# Nanobody replacements at the surface of a bacterial DUF4313 protein

The nanobody covers a strand and adjoining loop of a bacterial DUF4313 domain-containing protein, together with a helix and the tail near its C-terminus. All structures and binding outcomes here are computational predictions, not measurements.

Target: MNKQLEMESRFSGKVKLELEINAYRDNDRMYIGLVQVDGEYPEHFADLTVNISAPCPDYCGYVDTNNCPELEGFIEKHGLGEFTGLMGGSGFCSYPLYLFNPEKLREIAPEDMALFERTVMGITPDRVPEERRAL

Starting nanobody: DVQLVESGGGLVQPGGSLRLSCAASGDTFSIDKMGWYRQAPGKQRELVATIRRDGSANYADSVKGRFTISRDNAKNTVYLQMNSLRPEDTAVYYCNALTYRGELYDREYWGQGTLVTVSS

Numbering is sequential along each chain, not by an antibody scheme. The binder's CDR loops converge on target residues Asn22 to Asp28, while its framework lies along target Arg118 to Asp126. Each candidate is made from, and compared with, the best design so far, called the working design. All replacements are in the binder.

## CDR2 and CDR3 at the target's strand and loop

The first candidate combines Arg52→Val in CDR2 with Leu104→Asp in CDR3, and predicted binding is much weaker. Arg52 forms a salt bridge with target Asp28 and rests against Asn27, while Leu104 nestles against target Tyr24 and Tyr31. The candidate cannot be placed reliably on the target. Losing the ion pair or putting a charge against aromatic rings could each be responsible.

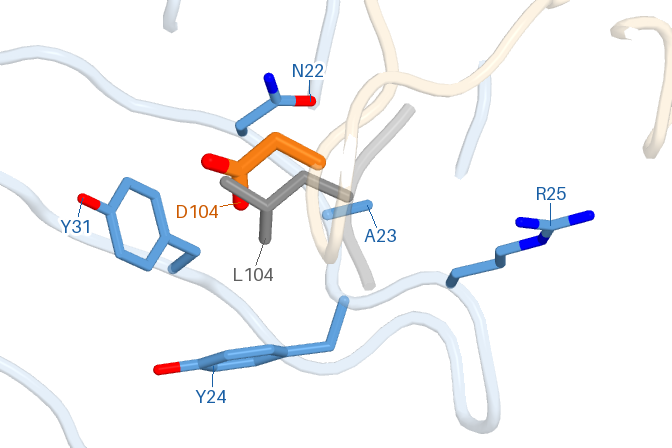
Leu104→Asp near target Tyr24 and Tyr31, with the old side chain gray, the new one orange and target residues blue. Each close-up shows one of several predicted models, with close polar atoms joined by dashes; the description keeps to bonds found in a majority of the models.

Tyr105→Trp in CDR3 weakens predicted binding. Like tyrosine, tryptophan hydrogen-bonds through its backbone to target Asn22 and Ala23, lies against Ala23 and Arg25, and hydrogen-bonds to Asp28. However, binder Gly102 loses its hydrogen bond to target Arg25, while binder Arg52 gains one to that residue's backbone. The larger ring may unsettle the loop.

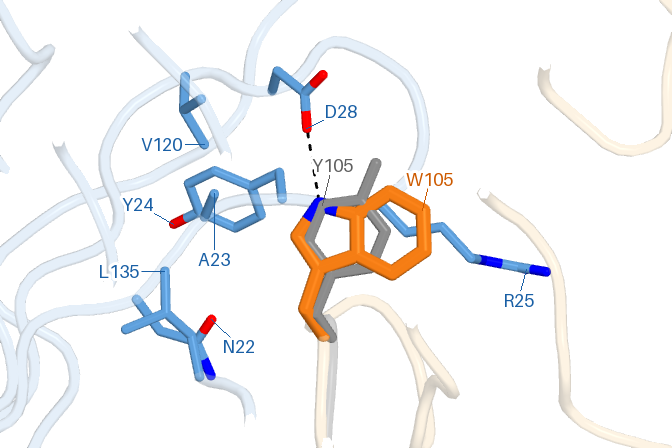
Tyr105→Trp among target Asn22, Ala23, Arg25 and Asp28.

With Glu103→Arg, also in CDR3, predicted binding is essentially unchanged. Both residues lie against target Tyr24 and share a backbone-to-backbone hydrogen bond with Arg25, although binder Gln44 no longer leans on target Asp126. The tolerated charge reversal suggests that backbone and side-chain length matter more here than charge.

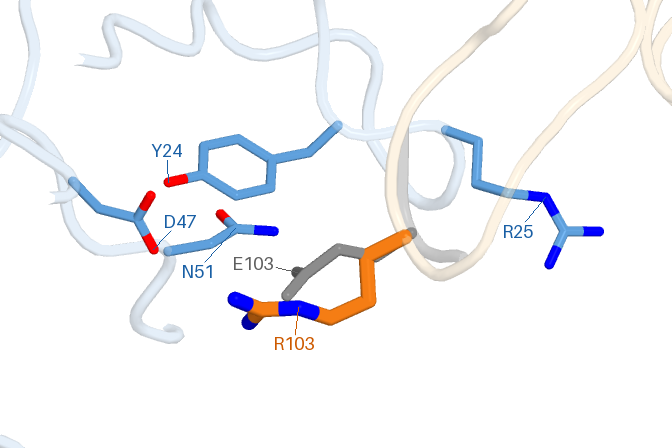
Glu103→Arg with target Tyr24, Arg25 and Asp47.

Tyr100→Gly in CDR3 gives stronger predicted binding. The tyrosine rests on target Arg25, which glycine hardly reaches, but binder Arg52 gains a hydrogen bond to the Arg25 backbone and binder Leu104 now meets target Asn22. Removing the ring may let the loops settle more closely. This candidate becomes the working design.

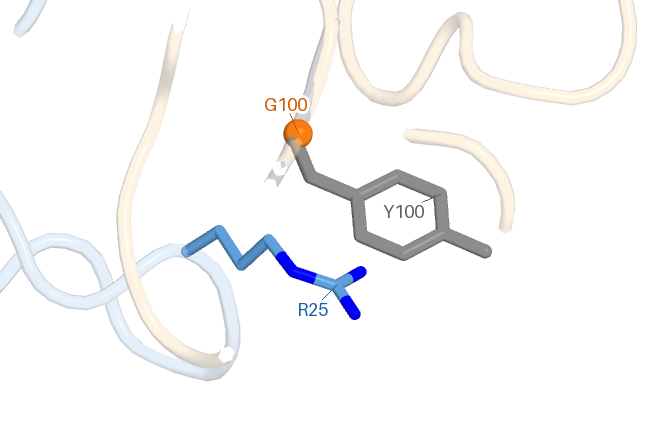
Tyr100→Gly beside target Arg25.

Predicted binding is far weaker after Tyr105→Asn. The tyrosine lies across target Ala23 and Arg25 and hydrogen-bonds to Asp28, whereas asparagine yields no dependable model of the complex. It probably lacks the surface and reach to serve both roles.

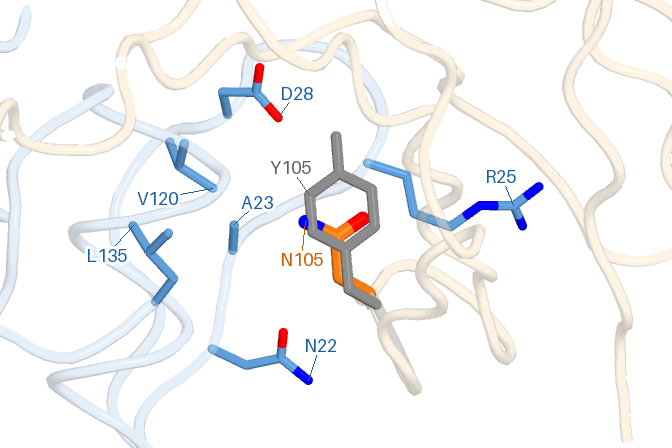
Tyr105→Asn near target Ala23, Arg25 and Asp28.

Gly102→Gln in CDR3 makes predicted binding much weaker. The glycine backbone hydrogen-bonds to target Arg25; glutamine only grazes that residue, and the nanobody docks differently. The loop may favor a backbone shape that glycine adopts most easily.

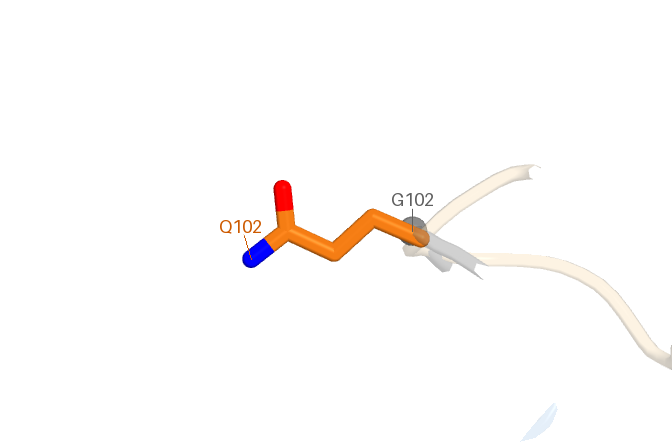
Gly102→Gln in the binder.

## CDR1 and CDR3 between the target's loop and helix

Pairing Leu98→Asp with Gly100→Arg, both in CDR3, leaves predicted binding far weaker. Leu98 sits against Thr119 in the target helix, and Gly100 lies near target Arg25. No trustworthy arrangement of the complex emerges. A carboxylate may be unwelcome in the first contact, and a bulky positive group beside the second, but their effects cannot be separated.

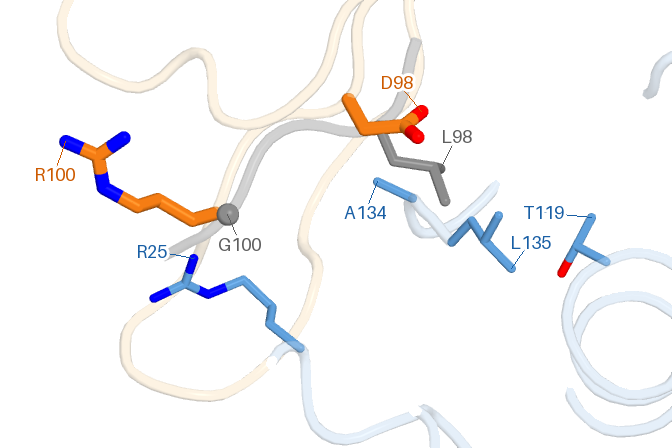
Leu98→Asp and Gly100→Arg with target Arg25, Thr119 and Leu135.

Leu98→Asn alone also weakens predicted binding. Asparagine keeps little of leucine's contact with target Thr119, and binder Arg52 loses a hydrogen bond to the target Asp26 backbone. A nonpolar side chain seems better suited here, consistent with the aspartate result.

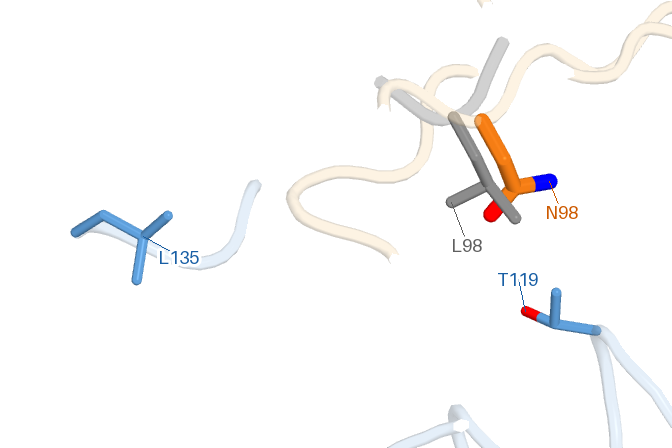
Leu98→Asn near target Thr119 and Leu135.

For Lys33→Thr in CDR1 together with Gly100→Tyr, predicted binding is much weaker. Lys33 links the target's loop and helix through a salt bridge to Asp28 and a hydrogen bond to the Thr119 backbone. The candidate's position on the target is uncertain. Because Tyr100 merely restores the starting residue, which allows a defined interface, the short, uncharged threonine is the likely main cause.

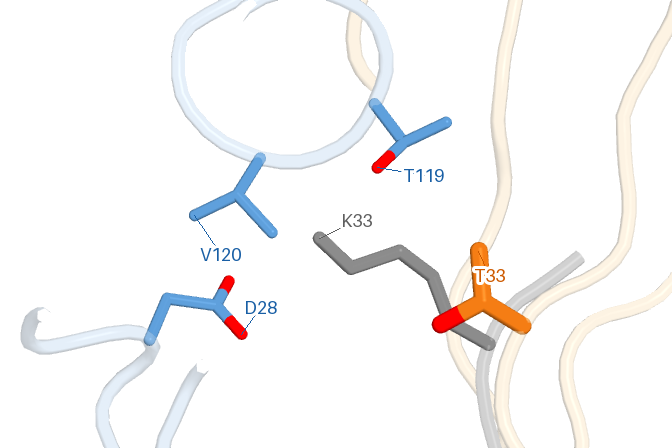
Lys33→Thr near target Asp28 and Thr119.

## CDR3 along the target's strand and tail

Tyr105→Thr results in weaker predicted binding. Threonine hydrogen-bonds to target Asn22 and Ala23 but gives up the ring's contact with Arg25 and its bond to Asp28. Binder Gln44, Arg52 and Glu103 also lose contacts, with target Asp126, Asp26 and Tyr24 respectively. Holding the strand is apparently not enough without tyrosine's side chain.

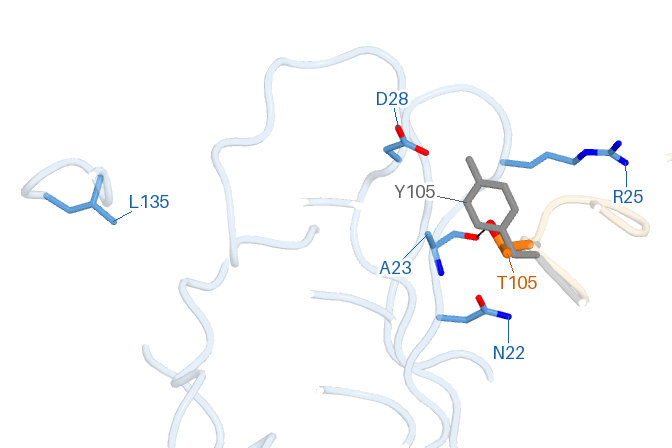
Tyr105→Thr among target Asn22, Ala23, Arg25 and Asp28.

When Tyr105→Thr is combined with Tyr109→Glu in CDR3, predicted binding is far weaker. Tyr109 only brushes target Arg132, yet the candidate has no reliable docked structure. Since Thr105 alone is less damaging, Glu109 appears to add to the loss, for reasons that this marginal contact does not explain.

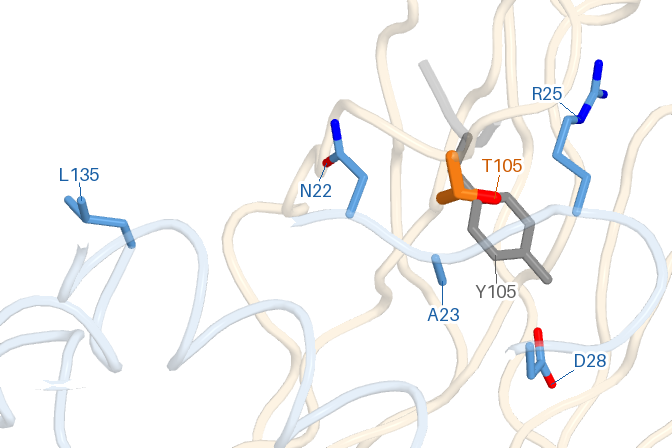
Tyr105→Thr from the paired replacement, with target Ala23, Arg25 and Asp28.

Arg101→Trp with Asp106→Trp, both in CDR3, makes no appreciable difference to predicted binding. Position 101 stays at the fringe of target Arg25, and position 106 goes from grazing target Leu135 to having no consistent partner. Both rings seem to be accommodated without adding useful contact.

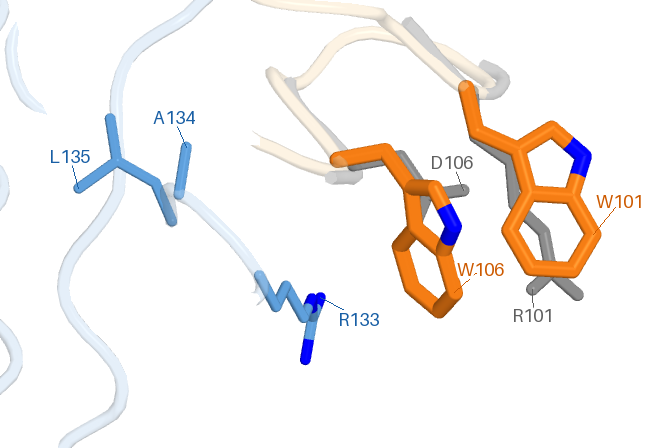
Arg101→Trp and Asp106→Trp with target Arg133, Ala134 and Leu135.

Gly102→Val plus Tyr109→Met gives weaker predicted binding. Valine preserves the backbone hydrogen bond to target Arg25, while methionine loses tyrosine's faint contact with target Arg132. These small differences do not explain the result. Strain at position 102 would fit the glutamine candidate too, but either replacement could be responsible.

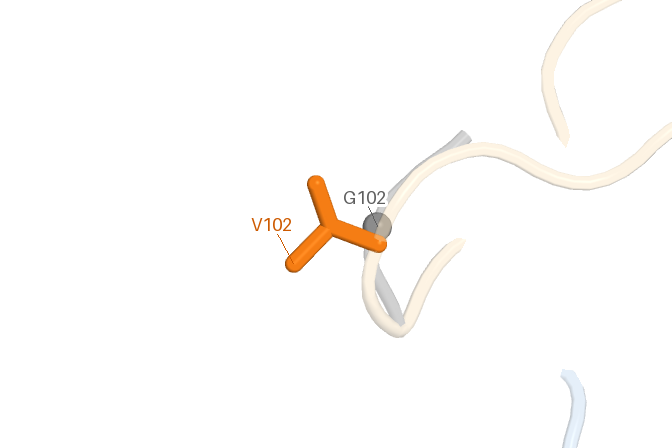
Gly102→Val in the binder.

## CDR1 at target Arg25 and CDR3 at the tail

Predicted binding holds about level with Asp32→Gln in CDR1. Glutamine still lies against target Arg25 and substitutes a hydrogen bond for aspartate's salt bridge. A neutral polar partner thus appears sufficient.

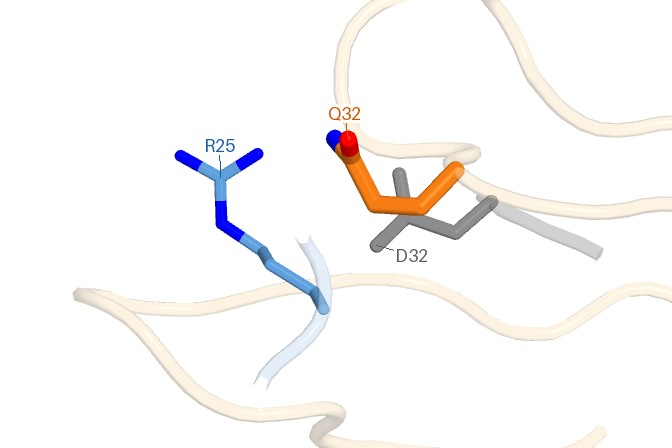
Asp32→Gln beside target Arg25.

Asp32→Glu together with Asp106→Phe strengthens predicted binding. Glutamate keeps the salt bridge and close contact with target Arg25, while phenylalanine, like the aspartate before it, only skims target Leu135. Binder Tyr105 now also presses against target Asp28. Glutamate's longer reach or a shift in CDR3 could help, but neither replacement is tested alone. Both enter the working design.

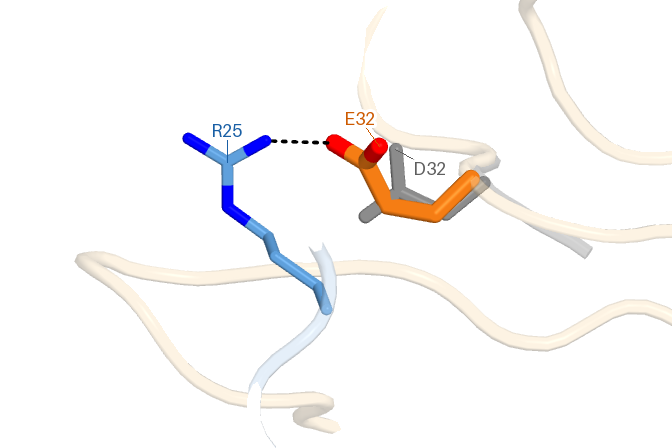
Asp32→Glu beside target Arg25.

With Glu32→Leu and Phe106→Ile, predicted binding is much weaker. Leucine still touches target Arg25 but can form neither a salt bridge nor a side-chain hydrogen bond, and isoleucine has no persistent target contact. Losing the polar partner for Arg25 is a plausible cause, although Ile106 may contribute.

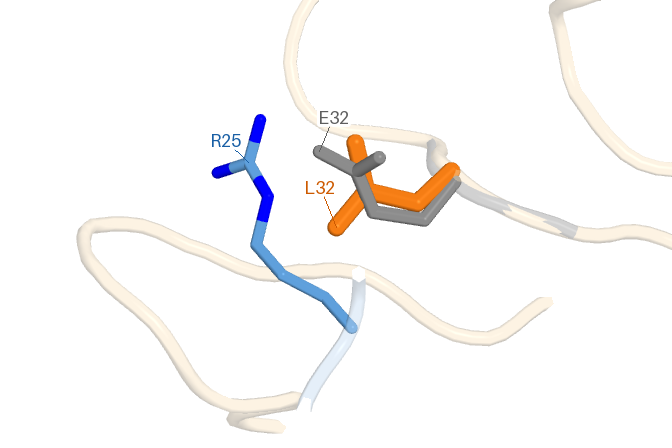
Glu32→Leu beside target Arg25.

## The whole interface

The best design carries Asp32→Glu, Tyr100→Gly and Asp106→Phe. Its predicted binding is stronger than that of the starting nanobody, and its interface is modelled with confidence.

Final nanobody: DVQLVESGGGLVQPGGSLRLSCAASGDTFSIEKMGWYRQAPGKQRELVATIRRDGSANYADSVKGRFTISRDNAKNTVYLQMNSLRPEDTAVYYCNALTGRGELYFREYWGQGTLVTVSS

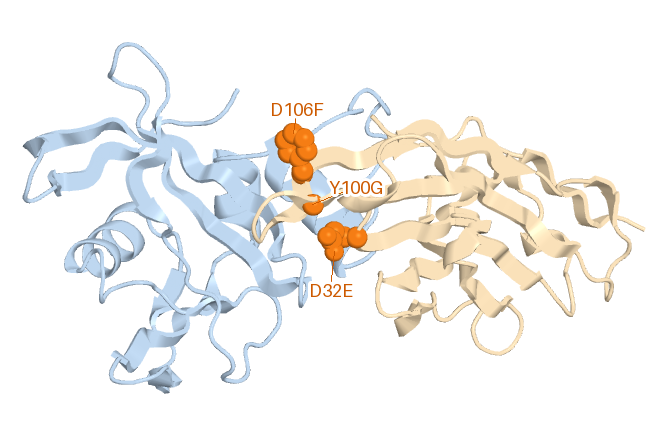
The final complex, with the target pale blue, the binder pale orange and side chains that differ from the start as orange spheres.

The predictions favor a CDR3 whose backbone hydrogen-bonds along target Asn22, Ala23 and Arg25. Within it, tyrosine at 105 outperforms tryptophan, asparagine and threonine. Glycine suits positions 100 and 102, and nonpolar Leu98 and Leu104 cover target Thr119 and the Tyr24/Tyr31 pair, respectively. Position 103 accepts either charge, and positions 101 and 106 appear to tolerate aromatic rings.

Around this loop, the models favor an acidic or hydrogen-bonding residue at binder position 32 for target Arg25, and long basic side chains at 33 and 52 for target Asp28. Binder Glu108 pairs with target Arg118, and framework residues Tyr37, Gln44, Arg45 and Leu47 hold the helix and following loop, though none of these is varied.

The clearest changes to avoid are replacing Tyr105, adding bulk at 100 or 102, making 98 polar and shortening Lys33 to a neutral residue. Paired replacements also argue, less directly, against a nonpolar residue at 32, a charge at 104, and removing Arg52 or Tyr109.